Designing a minibinder for ferrous iron transport protein A

The target is ferrous iron transport protein A, a small bacterial protein involved in iron uptake.

Target sequence: MGGPKTIALSSLSAGQRGVVRELQGGHRFISRLAVLGFTPGAEVLMVRNPGRGPLIVQVRDTRIALGQGEARRIFVSPSADGNRE

Starting binder, 94 residues: SIGLNGEIILSKEDAEIFAAFAMLALQGVPAKSKVVKLLLKASKSKKITKKEAEEIRKEFKEVVKEYKKEGMDEEAEDADKQLKKFLEDILKKN

Predicted starting complex, target first:
Amino acid sequence: MGGPKTIALSSLSAGQRGVVRELQGGHRFISRLAVLGFTPGAEVLMVRNPGRGPLIVQVRDTRIALGQGEARRIFVSPSADGNRE
Amino acid sequence: SIGLNGEIILSKEDAEIFAAFAMLALQGVPAKSKVVKLLLKASKSKKITKKEAEEIRKEFKEVVKEYKKEGMDEEAEDADKQLKKFLEDILKKN
Repeated sequence: MGGPKTIALSSLSAGQRGVVRELQGGHRFISRLAVLGFTPGAEVLMVRNPGRGPLIVQVRDTRIALGQGEARRIFVSPSADGNRE
Repeated sequence: SIGLNGEIILSKEDAEIFAAFAMLALQGVPAKSKVVKLLLKASKSKKITKKEAEEIRKEFKEVVKEYKKEGMDEEAEDADKQLKKFLEDILKKN
């Protein structure tokens, strides 16, 4: 297995963590999410992802609702296989 | 199941999805907006009528419009489609 894999934030299940690597979108989308804390290197925790509606994540001690479409444009490296944190 | 007033009884999961849509809406429109009030009412009461579902679908277009002003067109359209399907699924169960 090569270097770190990135996956869409929308692919995390509740309780999983990831580190933001890239946002894909227009300038306003990227700027808005950066203000909310979605910048490269930031850790996110998936709080709830029902798949049938918006998901809830925690970033910088704040819970943020994202539509599935927004979350598909945020790419994260899943954190640690088990005990690395 | 349907209650005595034609109200659809929501599962816990479905009520929580209404709350998540309310949180998403609040990030784009004021708390006083009709769509936020309707979404929160459904979540808190764990009930919804067909008329309320139709109102939510209509009023959520305001959220879509505000998100598009922020340059989030595809994300807004996806959220709208998810809401539509979610409401349709609830109505089909009855």

The target's site is rich in arginine. It spans a loop (Pro50, Arg52, Gly53, Pro54), strands (Arg48, Ile56, Arg63 to Leu66) and helices (Arg28, Phe29, Arg32, Gln68 to Arg73), which the binder meets mainly with helices 1 and 4. All structures and binding effects here are model predictions, not experimental findings.

Edits always refer to the binder, and the starting design is the first lead.

1. In binder helix 4, Glu74 forms a salt bridge with target Arg73, and Asp78 rests against target Gly69. Is binding enhanced by E74D with D78L? No, it is predicted to be greatly diminished. Asp74 keeps the bridge and Leu78 meets target Gln68, but binder Glu75 leaves target Phe29. Removing an acid near Arg73 may be the cost.

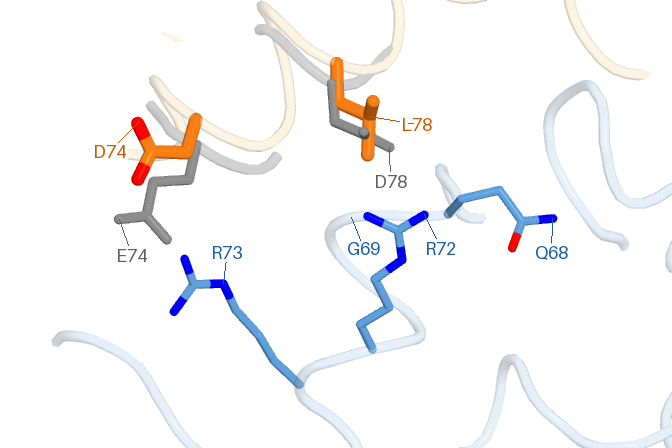
E74D and D78L beside target Gln68, Gly69, Arg72 and Arg73, with old side chains gray, new ones orange and target residues blue. Throughout, dashed lines are the polar contacts of just the one model drawn; only those that persist from model to model count as bonds in the text.

2. Binder Ala20, in helix 1, touches target Pro54, while Tyr67, in helix 3, grazes target Arg32 and Glu70. Is the A20Y/Y67S mutant a weaker or stronger partner? Far weaker, the model suggests. Ser67 loses contact, and Tyr20 reaches target Ala65 and Leu66 and hydrogen-bonds to Glu70 and the Gly67 backbone. However, the binder shifts, breaking its salt bridges to target Arg52. The ring is probably too bulky for the original fit.

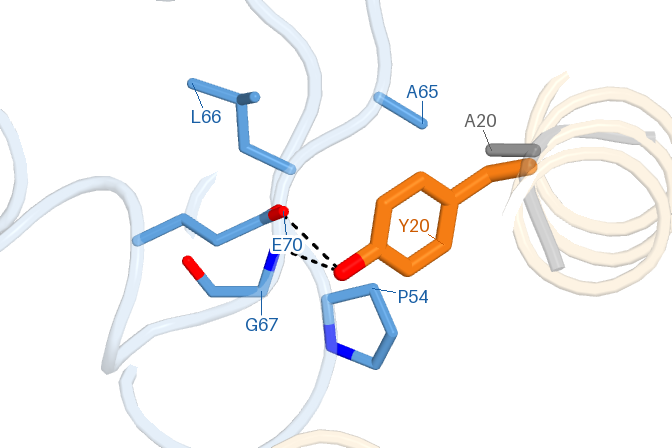
A20Y near target Pro54, Ala65, Leu66, Gly67 and Glu70, with the old binder overlaid on the new pose.

3. Binder Leu24, in helix 1, nestles against target Pro54, Ala65 and Leu66; Phe86, in helix 4, brushes target Arg52. Were the binder to carry L24V and F86H, how would it fare? Likely much worse than the current lead. Val24 retains only Pro54, and His86 makes no lasting contact. Valine seems too short to span this nonpolar patch.

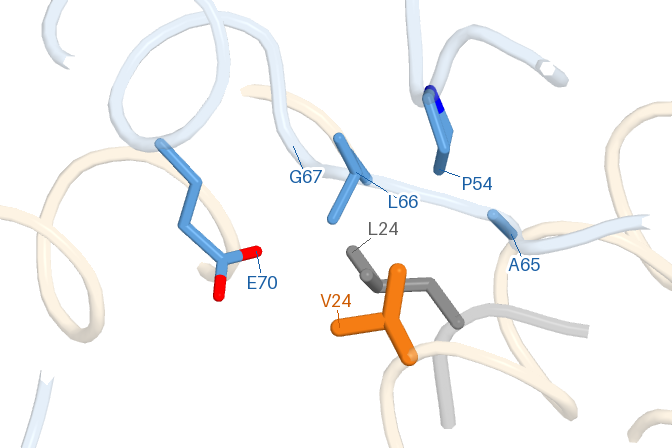
L24V facing target Pro54, Ala65, Leu66, Gly67 and Glu70.

4. Binder Phe21, in helix 1, lies against target Gly53 and Pro54, and binder Glu70, in helix 3, skims target Arg28. Do F21W and E70L enhance binding? Yes, by prediction, and this mutant becomes the current lead. Trp21 covers the same loop residues, and Leu70 settles against target Arg32. A broader ring and a nonpolar neighbor for arginine's hydrocarbon stem could each help, despite binder Lys93 now approaching the like-charged target Arg52.

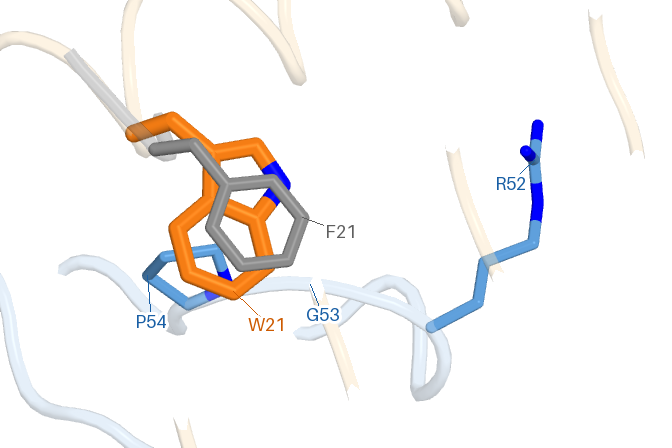
F21W next to target Arg52, Gly53 and Pro54.

5. Binder Ala20 now touches target Pro54 and Ile56, and Tyr67 grazes target Glu70. Is the A20N/Y67K mutant weaker or stronger? Apparently neither, in the model, so the current lead stays. Asn20 keeps both contacts and hydrogen-bonds to the Pro54 backbone, while Lys67 has no stable partner. A modest side chain seems to fit at position 20.

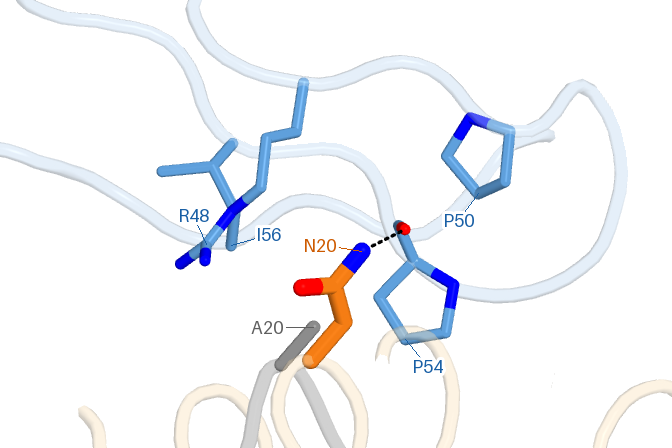
A20N among target Arg48, Pro50, Pro54 and Ile56.

6. Binder Leu24 still covers target Pro54, Ala65 and Leu66, and Glu74 pairs with target Arg73. How would a binder with L24I and E74H fare? Likely worse than the current lead. Ile24 keeps those neighbors, but binder Trp21 slips off target Gly53, and His74 offers Arg73 only a hydrogen bond. Either the lost charge or isoleucine's branching near the backbone could be responsible.

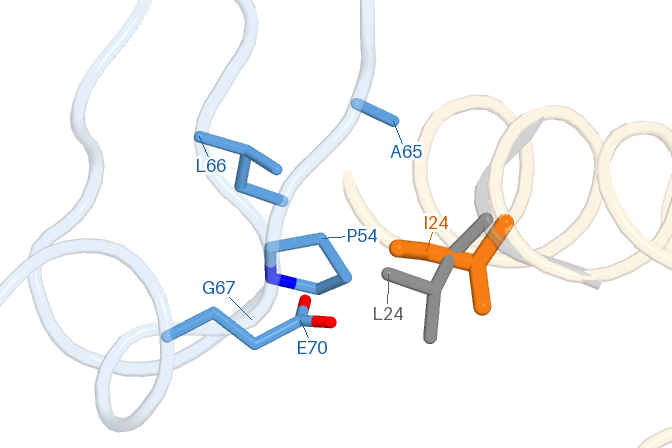
L24I beside target Pro54, Ala65, Leu66, Gly67 and Glu70.

7. Binder Glu13, in helix 1, forms a salt bridge with target Arg52, and Tyr67 lightly touches target Glu70. Is binding enhanced by E13N with Y67H? No, the prediction is diminished binding. Neither new residue holds on to the target, although binder Phe86 closes in on Arg52. Asparagine may be too short to stay with that arginine.

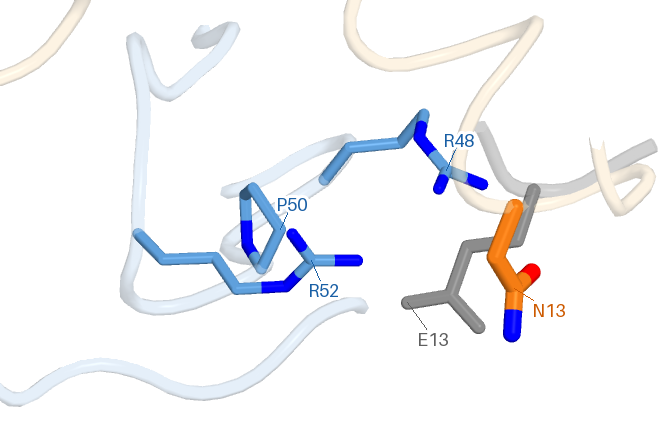
E13N near target Arg48, Pro50 and Arg52.

8. Binder Leu24 sits on the target's Pro54, Ala65 and Leu66 patch, and Phe86 just reaches target Arg52. Is the L24P/F86Y mutant a weaker or stronger partner? Much weaker, according to the model. It cannot be placed reliably, so its contacts are unknown. Proline lacks the backbone hydrogen that a helix needs and plausibly distorts helix 1.

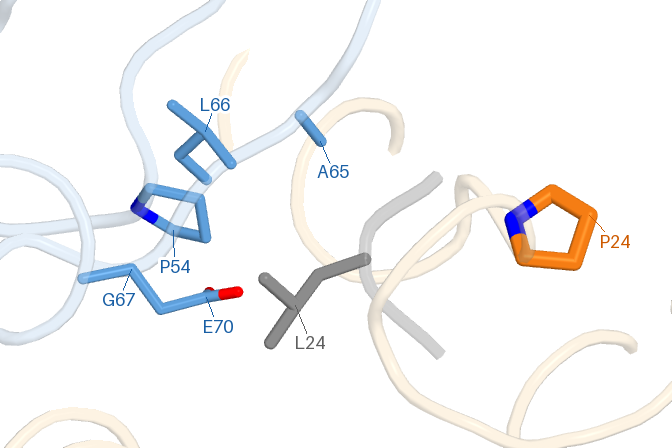
L24P near target Pro54, Ala65, Leu66, Gly67 and Glu70, with the mutant overlaid on the earlier design's pose.

9. Binder Gly28, in helix 1, has no regular target partner, and Gln82, in helix 4, leans on target Gln68. With G28F and Q82D, how would the binder fare? Likely better, so this mutant takes over as the current lead. Phe28 lies against target Arg32, while Asp82 only grazes Gln68. Binder Asp78 gains a salt bridge to target Arg73, and Tyr67 hydrogen-bonds to target Glu70. Both the added ring and the extra negative charge may suit this arginine-rich surface.

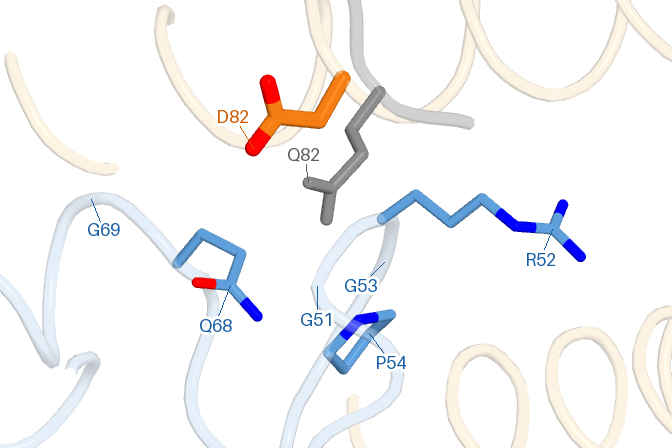
Q82D near target Arg52, Gly53, Pro54, Gln68 and Gly69.

10. Binder Glu13 pairs with target Arg52, while Gln27, in helix 1, touches target Ala65 and hydrogen-bonds to its backbone. Do E13A and Q27D enhance binding? No, computed binding falls sharply. Ala13 loses contact, Asp27 only skims target Arg32 and Ala65, and binder Leu70 leaves Arg32. Both replacements are probably too short to reach their partners.

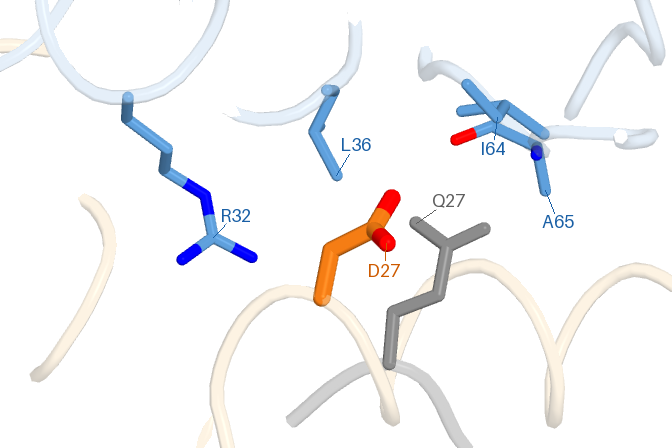
Q27D beside target Arg32, Leu36, Ile64 and Ala65.

11. Binder Ala20 rests on target Pro54, and Gln27 bonds to the backbone of target Ala65. Is the A20G/Q27E mutant weaker or stronger? Neither, it is predicted, and the edits are dropped. Glu27 preserves the hydrogen bond and adds a salt bridge to target Arg32, while Gly20 makes only faint contact. The gain and loss may cancel, and length seems to matter more than charge at position 27.

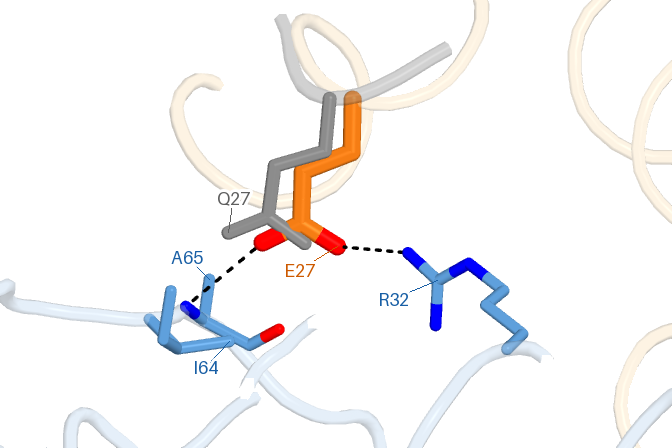
Q27E with target Arg32, Ile64 and Ala65.

12. Binder Glu16, in helix 1, forms a salt bridge with target Arg48, and Asp82 brushes target Gln68. Were the binder to carry E16Q and D82V, how would it fare? Likely on par with the current lead, which is kept. Gln16 only grazes Arg48, Val82 skims target Arg52 and Gly53, and binder Asp78 loses its bridge to target Arg73. These bridges may add little, or binder Phe86 moving against Arg52 may compensate.

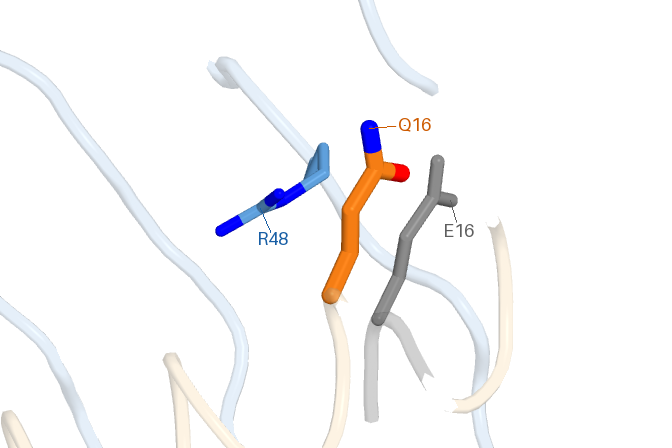
E16Q opposite target Arg48.

13. Binder Glu13 pairs with target Arg52; Glu75, in helix 4, pairs with target Arg73 and touches target Phe29 and Glu70. Is binding enhanced by E13Q with E75S? No, it is essentially unaltered in the model, and the current lead stands. Gln13 stays loosely near target Pro50 and Arg52, Ser75 retains only Glu70, and binder Phe28 leaves target Arg32. The contacts do not explain this tolerance, though neighboring acids may cover for those removed.

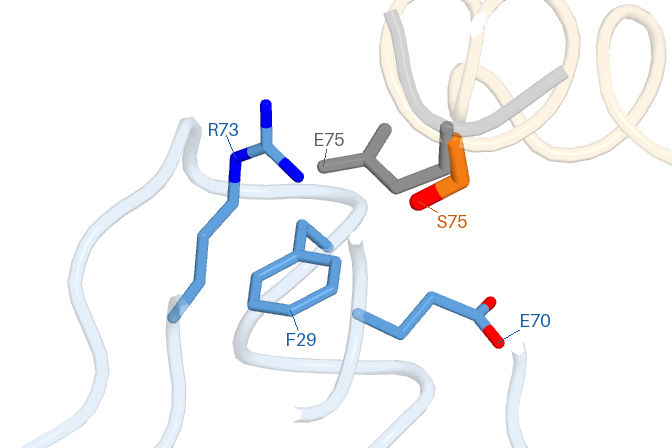
E75S near target Phe29, Glu70 and Arg73.

14. Binder Ile17, in helix 1, fits against target Pro50 and Arg52, and Leu70 lies along target Arg32. Is the I17W/L70Q mutant a weaker or stronger partner? Far weaker, it appears from the prediction. Trp17 meets target Arg48 and Pro50, binder Glu13 and Asp14 lose their bridges to Arg52, and Gln70 hardly reaches Arg32. The large ring may crowd the loop, with lost packing at position 70 adding to the cost.

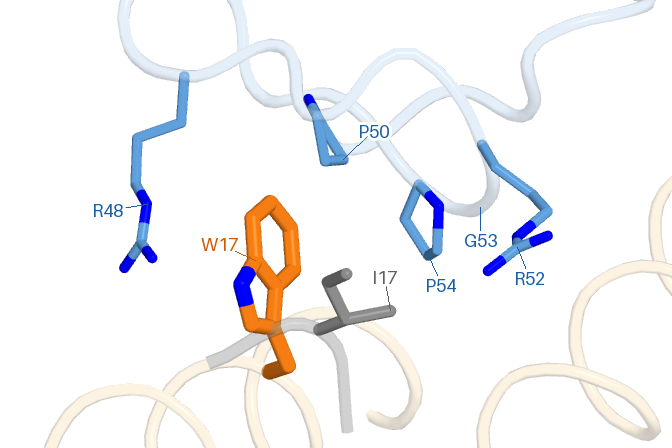
I17W among target Arg48, Pro50, Arg52, Gly53 and Pro54.

15. Neither binder Phe18, in helix 1, nor Ala31, in a loop, has a lasting target contact. How would a binder with F18L and A31P fare? Likely level with the current lead, which remains. The new residues also stay clear of the target, which probably explains the tolerance.

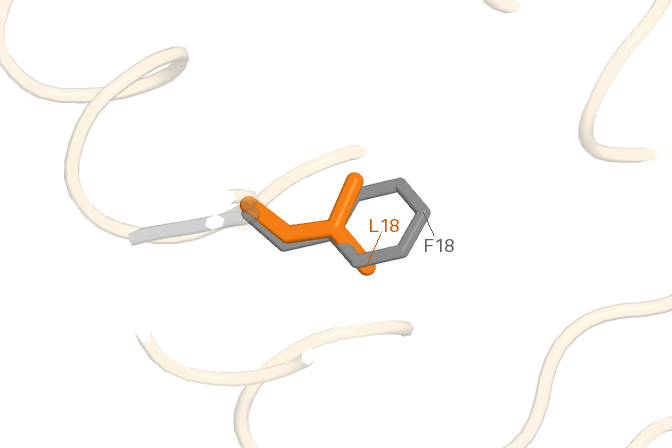
F18L, with no target residue close enough to be drawn.

16. Binder Gln27 bonds to the backbone of target Ala65, and Phe86 brushes target Arg52. Do Q27Y and F86M enhance binding? No, modelled binding is diminished. Tyr27 keeps the bond and presses on target Arg32, Ile64 and Ala65, while Met86 remains marginal. But binder Leu24 leaves Ala65, Met23 leaves target Arg63, and Glu13 loses its salt bridge, suggesting that the ring displaces helix 1.

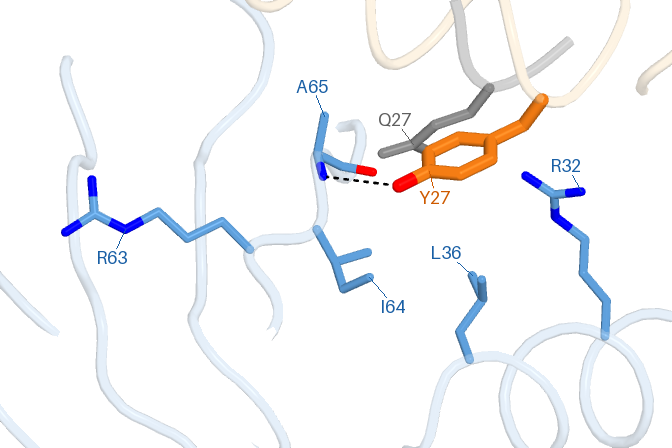
Q27Y against target Arg32, Leu36, Arg63, Ile64 and Ala65.

The best design overall is the mutant from trial 9, carrying F21W, G28F, E70L and Q82D. It is predicted to bind better than the start, with a confidently modelled interface.

Final sequence: SIGLNGEIILSKEDAEIFAAWAMLALQFVPAKSKVVKLLLKASKSKKITKKEAEEIRKEFKEVVKEYKKLGMDEEAEDADKDLKKFLEDILKKN

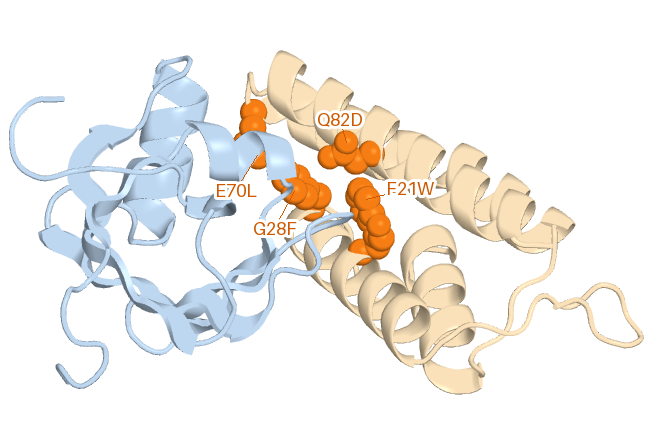
The final complex, with the target pale blue, the binder pale orange and side chains that differ from the start as orange spheres.

Because edits came in pairs, preferences at single positions are inferences. The predictions favor a nonpolar face on binder helix 1: Ile17 and Trp21 against the target's Pro50 to Pro54 loop, a small residue at 20, and Met23 and Leu24 against the strand around target Ala65. Binder position 27 suits glutamine or glutamate, both long enough to bond to that strand's backbone. Nonpolar binder residues Phe28, Leu70 and Met72 are favored around target Arg32.

Acids line the rim, with binder Glu13 and Asp14 facing target Arg52, Glu16 facing Arg48, and Glu74, Glu75 and Asp78 facing Arg73. The predictions tolerate glutamine at binder position 13 or 16 and serine at 75, but favor keeping Glu74 and Asp78. They argue against large rings at 17, 20 or 27, much shorter side chains at 13, aspartate at 27, and valine, isoleucine or proline in place of Leu24.